A glutamine lying between two nearby tyrosines on a β-strand is the most distinctive residue of the site considered here, on a ChrR-like cupin domain-containing protein from Alphaproteobacteria. Its amide can both donate and accept hydrogen bonds, and its surroundings mix hydrophobic side chains with glycines.

The target has the sequence: MIGPRPLYAMPGVSHEYMAPELVNDLPEDPRAWVPRPGGGEFLPRLFDTLTGVIVNLNRYRKPGVLGRHLHGSPVYAYTIEGTWRYKEHDWVAKPGSFVFETPGEVHTLVVDEATMVGFFVWMGGYQIYDENDNIIGAQNVLSLIDVCDQHYRECGLGADYVRQFIR

The starting design, a helical minibinder of 84 residues, has the sequence: SYERRADRLERFLDRLIDQVRRLDRDSPSFDRRKRALAHAGYFRLVGAATRVASLVPNTSPAAKRFFARATRIQKSFERRLARQ

Co-folded model of the target and the binder:
């Protein structure tokens, strides 16, 4: 290979093996938001399959709950609109609140009033519990891709719509 | 098999408990080191569950058997950590 190397390329590393960067705007189509159990809506921003990182917005247009779960890795959250809390904690997040969630705590996200929009960065996945704290399920980057893909196919956005968020 | 996956998870967590037991309790970094080992345990716990969830539906008999055992493994790990 003879041509000039891009400024961001490292010596000896082929650019063809680098994941493409992602720059996206909020979708205008309301069908891009994926309904989730408990009344929430999920909007993917990034599914990084190399690292297992997920970046998404969560929106509640009515009061709702994300059921009891445990993350195996940190979660970083920033509140854009409205308020939310964990049932297990005394604090309430409001617009501008930054939340660091340590691995190993079980929590239940609660939205008492519409509307709430939060920006979430997390990785590795989470375990889902029943009311007796038995593990009954899990989610990670790959399973959430499948959830979103199913929704986009069913709502008419198409079988490949989710791919714009995958790296 | 899913039983072998649970065996490997349990052995890994057992080794983490052994590492916590060997920490110097008088070190100013004891709490940070214990926390790091606990986080490694939760990372592996969730990683095993998500691996099973990627292979079969969560409602399948195989997944349910794995999750039931993983529940017991997690509770044992947490009890043993608390004693340290």
């Amino acid at each position: 290979m003879i041509g000039p190397r891009p400024l961001y390329a490292m010596p000896g590393v082929s650019h063809e093996y680098m994941a493409p960067e992602l720059v996206n705007d909020l979708p205008e189509d309301p069908r891009a938001w994926v309904p989730r159990p408990g009344g929430g809506e999920f909007l993917p921003r990034l599914f990084d399959t190399l690292t297992g990182v997920i970046v998404n917005l969560n929106r509640y247009r009515k009061p709702g709950v994300l059921g009891r779960h445990l993350h195996g890795s940190p979660v970083y959250a920033y509140t854009i609109e409205g308020t939310w809390r964990y049932k297990e904690h005394d604090w309430v997040a409001k617009p501008g609140s930054f939340v660091f969630e340590t691995p190993g705590e079980v929590h239940t996200l609660v939205v008492d009033e519409a509307t709430m929009v939060g920006f979430f960065v997390w990785m590795g996945g989470y375990q889902i519990y029943d009311e007796n704290d038995n593990i009954i399920g899990a989610q990670n980057v790959l399973s959430l891709i499948d959830v979103c893909d199913q929704h986009y196919r069913e709502c008419g956005l198409g079988a490949d719509y989710v791919r714009q968020f995958i790296r | 098999s899913y039983e072998r996956r649970a065996d490997r998870l349990e052995r890994f967590l057992d080794r983490l408990i052994d590492q916590v037991r060997r920490l110097d309790r008088d070190s100013p970094s004891f709490d940070r080191r214990k926390r790091a080992l606990a986080h490694a345990g939760y990372f592996r716990l969730v990683g095993a569950a998500t691996r099973v969830a990627s292979l079969v539906p969560n409602t399948s008999p195989a997944a349910k058997r794995f999750f039931a055992r993983a529940t017991r493994i997690q509770k044992s790990f947490e009890r043993r950590l608390a004693r340290q």

All structures described here are generated by a model, and the effects on binding are predicted from those interfaces, not measured. Each step makes replacements in the template, meaning the best binder so far.

At the outset, the binder's second helix lays His39, Tyr42, Val46, Thr50 and Ala53 across the site, with Val46 against that glutamine, target Gln127. Asn58 contributes from the following loop, and Phe67, Thr71 and Gln74 from the third helix.

The first step changes Phe43 to Arg, Ala49 to Ser and Arg51 to His, all in the second helix. This variant is predicted to show stronger binding than the starting design, and it becomes the template. Ala49 only grazes target Gln127 and Ala138, whereas serine adds a small hydroxyl and hydrogen bonds to Gln127. Position 43 stays at the margin of target Gly72 and Ser73, and position 51 has no lasting contact in either form. The new bond is the likeliest cause, although it is not tested alone.

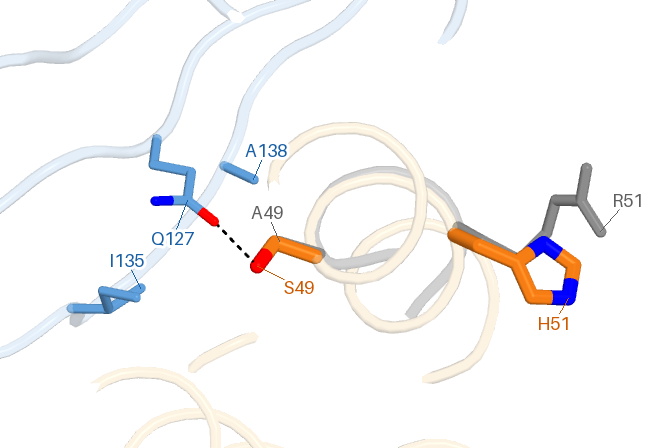
Ala49 to Ser and Arg51 to His, with old side chains in gray, new ones in orange, and target Gln127, Ile135 and Ala138 in blue. Each close-up shows one of several predicted models, with close polar atoms joined by dashes; the text goes by what most predictions agree on, which may be fewer bonds.

With the new template as the baseline, changing Tyr42 to Asn and Thr71 to His sharply lowers predicted affinity. In the template, the tyrosine rests against target Leu70 and Gly104, while the threonine hydrogen bonds to the backbone of target Ile135. The variant cannot be placed reliably on the target. Asparagine may be too short for the first role, or histidine too bulky for the second, and neither is kept.

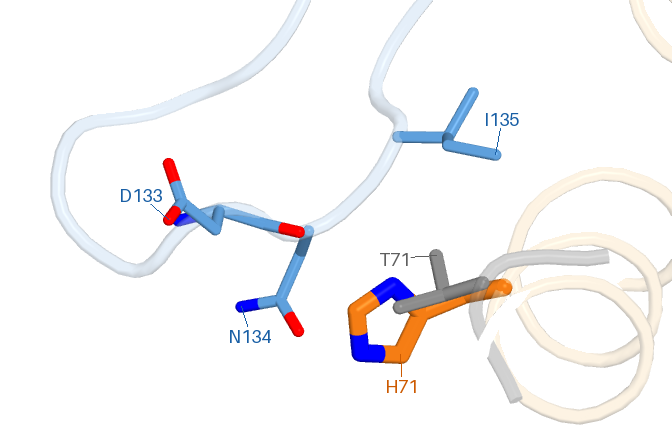
Thr71 to His, beside target Asp133, Asn134 and Ile135.

For the variant with Tyr42 to Arg and Arg43 to His, we would expect binding on par with that of the template, which stays in place. Arg42 holds on to target Gly104 but not Leu70, and His43 remains peripheral. Binder Val46 loses target Gly125, while binder Thr50 picks it up and forms a backbone hydrogen bond to target Asn140, and binder Ser54 meets target Leu142. An aromatic ring at 42 thus seems dispensable, perhaps because arginine's long chain and these adjustments compensate.

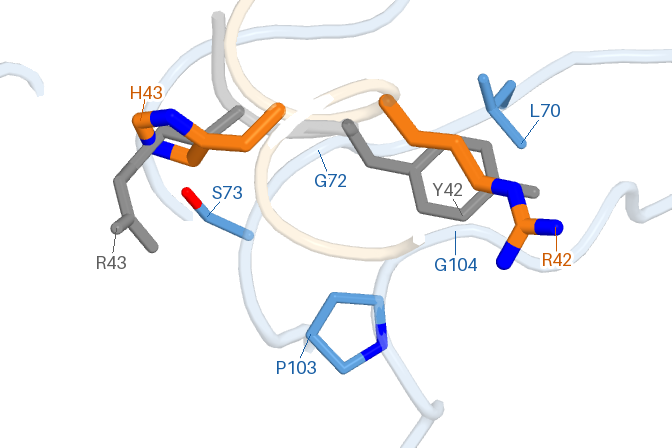
Tyr42 to Arg and Arg43 to His, with target Leu70, Gly72, Ser73, Pro103 and Gly104.

The variant carrying Tyr42 to Gln and Ser49 to His is computed to bind far worse and is set aside. No dependable bound structure emerges, so any explanation rests on the template. The replacements remove both the ring that covers target Leu70 and Gly104 and the hydroxyl that bonds to target Gln127. Histidine may also crowd a position that accommodates alanine and serine.

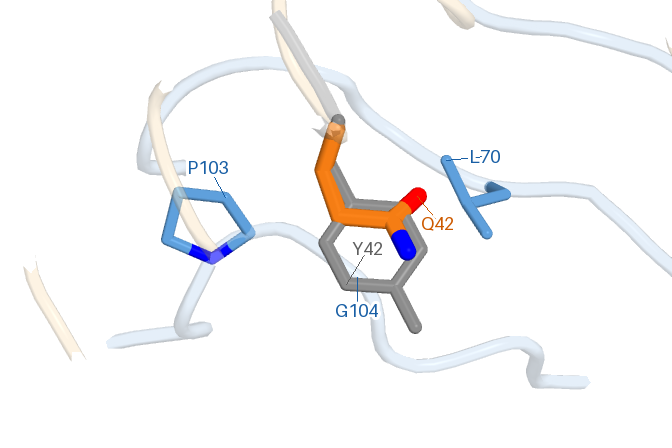
Tyr42 to Gln, laid onto the template's pose, with target Leu70, Pro103 and Gly104.

A variant with His39 to Leu and Gln74 to Phe is expected to show much weaker binding than the template. Leu39 still lies against target Pro103 but cannot make histidine's hydrogen bond to target Thr102. Phe74 touches target Leu70 and Tyr129, giving up glutamine's hydrogen bonds to target Gln127 and Tyr129. Binder Tyr42 and Val46 also lose some packing. Gains elsewhere, including bonds from binder Asn58 and Lys75 to the target backbone, do not rescue the variant, which suggests that hydrophobic contact is a poor substitute for at least one of these polar side chains.

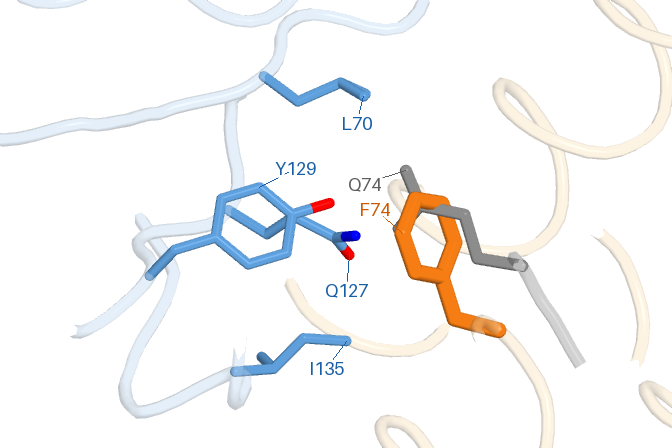
Gln74 to Phe, among target Leu70, Gln127, Tyr129 and Ile135.

Against the same template, changing Leu45 to Lys, Val46 to Tyr and Lys75 to Met greatly lowers modelled affinity, and the binder's placement becomes uncertain. Leu45 normally leans on target Gln127, and Val46 fits against target Gly72, Gly125, Tyr126 and Gln127. Glycines let a helix approach closely, so a tyrosine there plausibly lacks room, while lysine puts a charge into a packing position. Lys75 only brushes target Asn132 and Asp133, making its replacement a less likely cause.

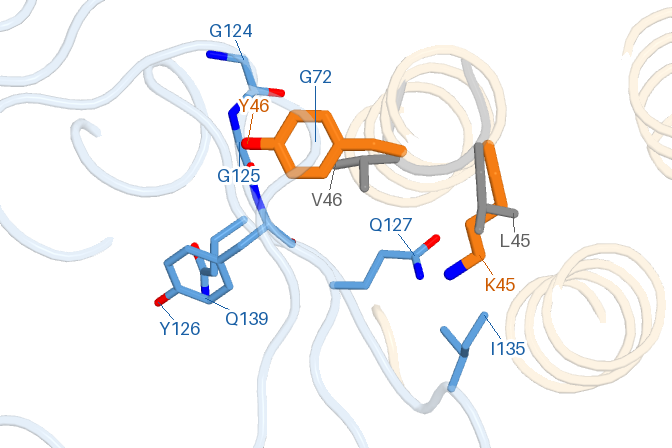
Val46 to Tyr and Leu45 to Lys, laid onto the template's pose, near target Gly72, Gly125, Tyr126 and Gln127.

For Leu45 to Phe combined with Thr71 to His, we would expect binding to be far weaker than the template's. Again no convincing complex is found. Larger rings take the place of the leucine against target Gln127 and the threonine bonded to target Ile135. His71 has now appeared in two large predicted losses, which casts suspicion on it, though each time it has a companion replacement.

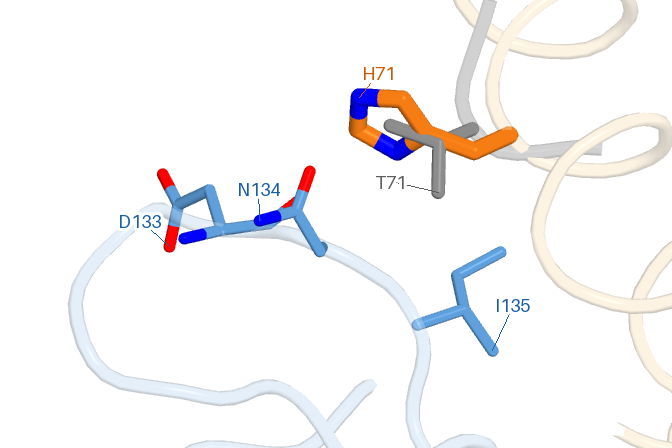
Thr71 to His, shown with target Asp133, Asn134 and Ile135.

The variant with Tyr42 to Thr and Val46 to Gln is predicted to bind much worse. Thr42 reaches target Leu70 but not Gly104. Gln46 hydrogen bonds to the backbone of target Gly72 and Gly124 and meets Leu70, yet loses valine's contacts with target Gly125 and Gln127. Binder Leu45 also parts from that glutamine, while binder Arg43 and Thr50 gain contacts. The new hydrogen bonds may fail to repay the lost packing and the cost of stripping water from an amide.

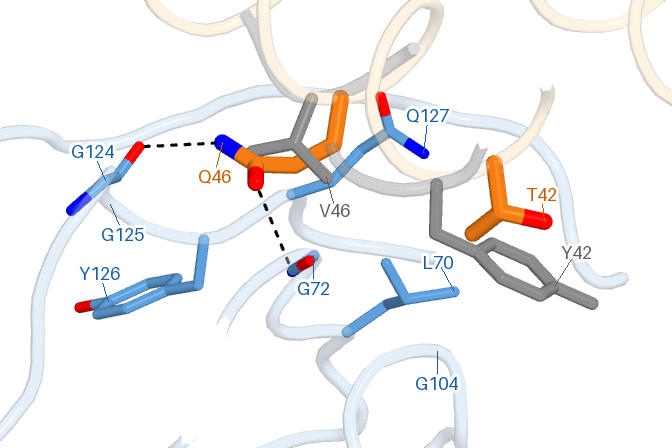
Val46 to Gln and Tyr42 to Thr, with target Leu70, Gly72, Gly104 and Gly124 through Gln127.

Relative to the template, changing Thr50 to Val and Ser54 to Asn raises predicted affinity, and both replacements are carried forward. Valine, similar to threonine in shape, stays against target Asn140, although the contact with target Ala138 is absent in this model. One turn along the second helix, Ser54 has no stable partner, whereas the longer asparagine hydrogen bonds to target Asn140. This pairing of amides could explain the gain, but valine may share in it.

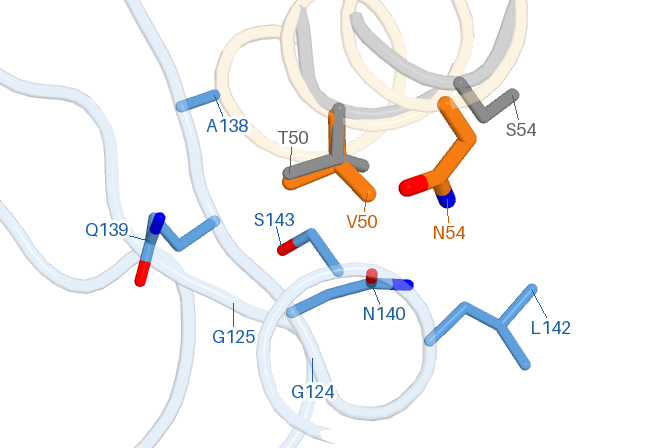
Thr50 to Val and Ser54 to Asn, near target Ala138, Gln139, Asn140 and Leu142.

With Arg43 to Glu and Ala70 to Arg, we would expect binding to be far weaker than the updated template's. The variant has no well-defined position on the target. The template's contacts explain little, since Arg43 only skims target Gly72 and Ser73, and Ala70 scarcely reaches target Ile135. Either the charge reversal or the added bulk on the third helix could be responsible.

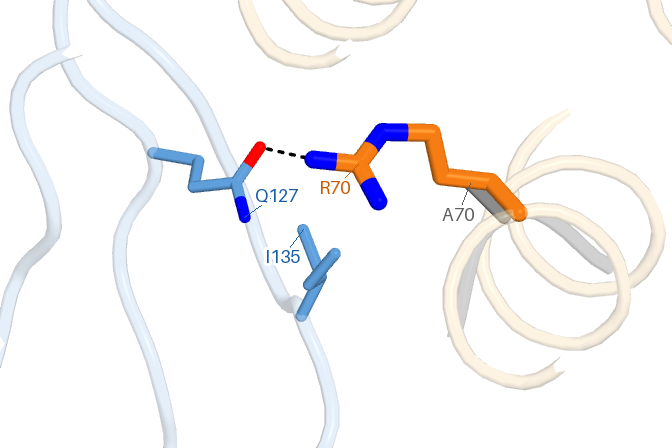
Ala70 to Arg, with target Gln127 and Ile135.

The variant bearing Leu45 to Ser and Phe67 to Val is also computed to bind far worse, without a trustworthy bound arrangement. In the template, Phe67 spreads over target Ile135, Ile136 and Gly137, a stretch that valine is probably too small to cover. Serine likewise offers target Gln127 much less surface than leucine does.

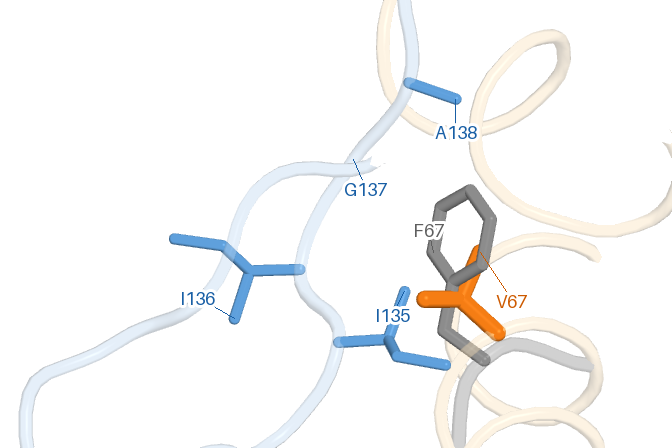
Phe67 to Val, laid onto the template's pose, against target Ile135 through Ala138.

A variant with His39 to Val, Arg44 to Ala and Val50 to Ser is predicted to show binding on par with the template and is not adopted. Val39 preserves the contact with target Pro103, Ser50 preserves that with target Asn140, and position 44 has no consistent partner. Binder Ser49 and Gln74 add packing against target Gln127 and Tyr129, respectively. This apparent tolerance at 39 and 50 points indirectly to Phe74 in the earlier loss and Asn54 in the earlier gain.

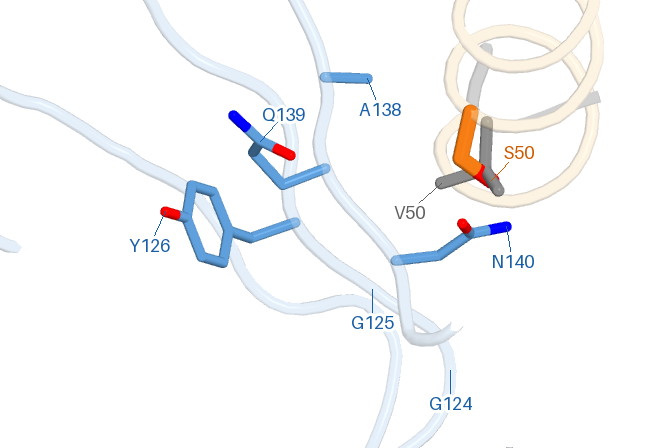
Val50 to Ser, near target Gly125, Ala138 and Asn140.

With the template as the baseline, changing His39 to Gln, Leu45 to Asn and Val46 to Arg steeply lowers computed affinity. The model settles on no reliable complex. Since position 39, beside target Pro103, seems permissive, the likelier cause is the loss of both hydrophobic side chains at target Gln127, with a long, charged arginine in the space of a compact valine.

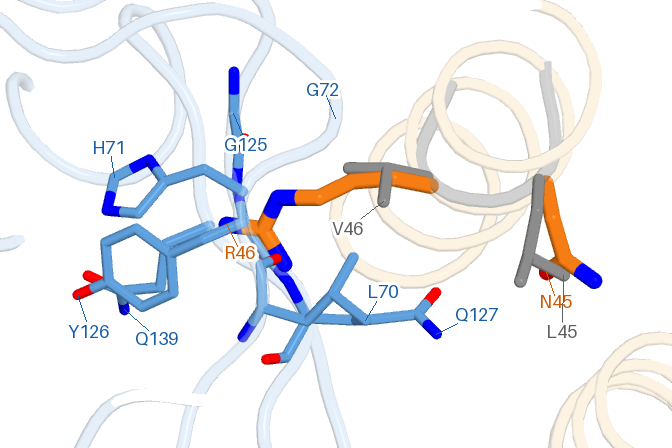
Val46 to Arg and Leu45 to Asn, laid onto the template's pose, with target Gly72, Gly125, Tyr126 and Gln127.

The variant with Ala82 to Asp and Gln84 to Ile is predicted to bind better, and it becomes the template. Position 82 lies late in the third helix and position 84 ends the chain. Neither keeps any regular contact with the target before or after replacement, so the contacts do not explain this gain.

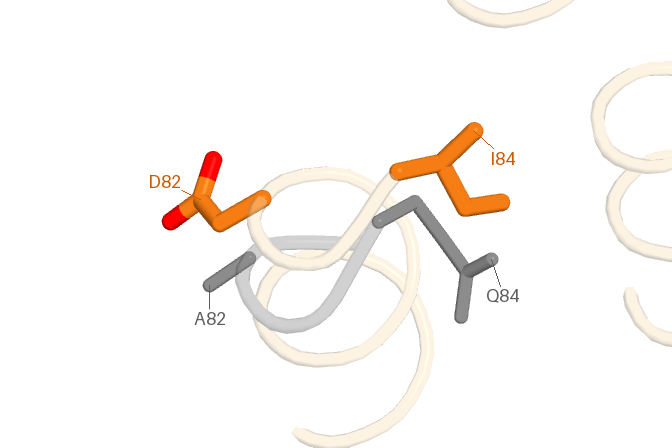
Ala82 to Asp and Gln84 to Ile, with no target residue close enough to be drawn.

A variant with Leu45 to Lys and Phe67 to Arg is expected to show much weaker binding than this template. Its placement is unresolved, but both replacements put positive charge where hydrophobic side chains had met target Gln127 and the stretch from Ile135 to Gly137. Long side chains apparently do no better at this pair of positions than the short serine and valine, suggesting that nonpolar shape matters.

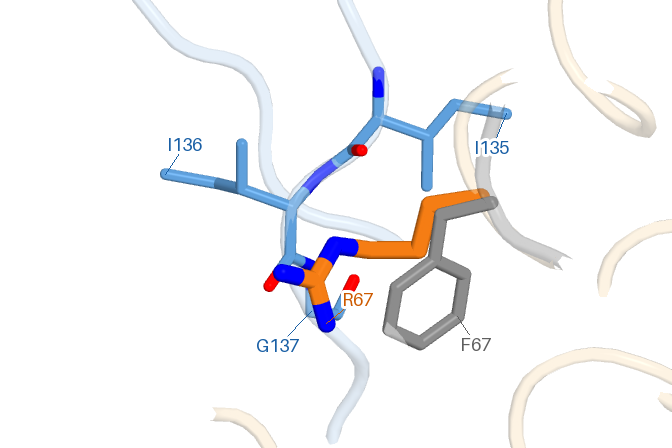
Phe67 to Arg, laid onto the template's pose, beside target Ile135, Ile136 and Gly137.

Compared with the template, changing Arg22 to Ala and Ala53 to Gln lowers predicted affinity, and neither is retained. Gln53 keeps alanine's contact with target Ala138 and adds a hydrogen bond to its backbone, while binder Asn58 gains one to the backbone of target Ile136. Position 22, in the first helix, does not engage the target. These contacts do not account for the decline, which might reflect the cost of confining a flexible glutamine or the loss of arginine's charge.

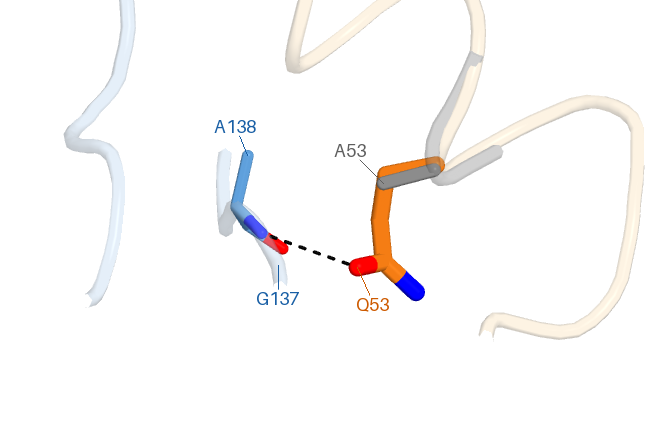
Ala53 to Gln, with target Gly137 and Ala138.

The best design overall therefore combines Phe43 to Arg, Ala49 to Ser, Thr50 to Val, Arg51 to His, Ser54 to Asn, Ala82 to Asp and Gln84 to Ile. It is predicted to bind far better than the starting design, through a confidently modelled interface.

Its sequence is: SYERRADRLERFLDRLIDQVRRLDRDSPSFDRRKRALAHAGYRRLVGASVHVANLVPNTSPAAKRFFARATRIQKSFERRLDRI

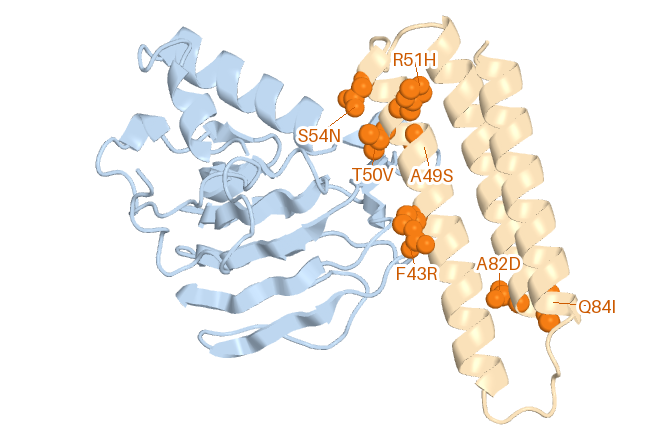
The whole final complex, with the target in pale blue, the binder in pale orange and the side chains that differ from the start as orange spheres.

The predictions favor a binder that surrounds target Gln127 with aliphatic packing from Leu45 and the compact Val46, and with hydrogen bonds from the small Ser49 and from Gln74, which also bonds to target Tyr129. Around this core, they favor a broad hydrophobic ring at 67 over target Ile135 to Gly137, threonine at 71 for the backbone of target Ile135, and asparagine at 54 for target Asn140. Binder Ala53 and Asn58 complete the cover of target Ala138 and Gly137. Position 42 appears to suit a long side chain, tyrosine or arginine, whereas 39 and 50 allow some variety.

The predictions disfavor variants that put larger or charged residues at 46, exchange Leu45 or Phe67, or place rings at 49, 71 or 74, as well as the pairing of Glu43 with Arg70, although all these preferences are inferred from combined replacements. Added hydrogen bonds are not enough on their own: those that accompany predicted gains come from modest extensions of small side chains that leave the central packing intact.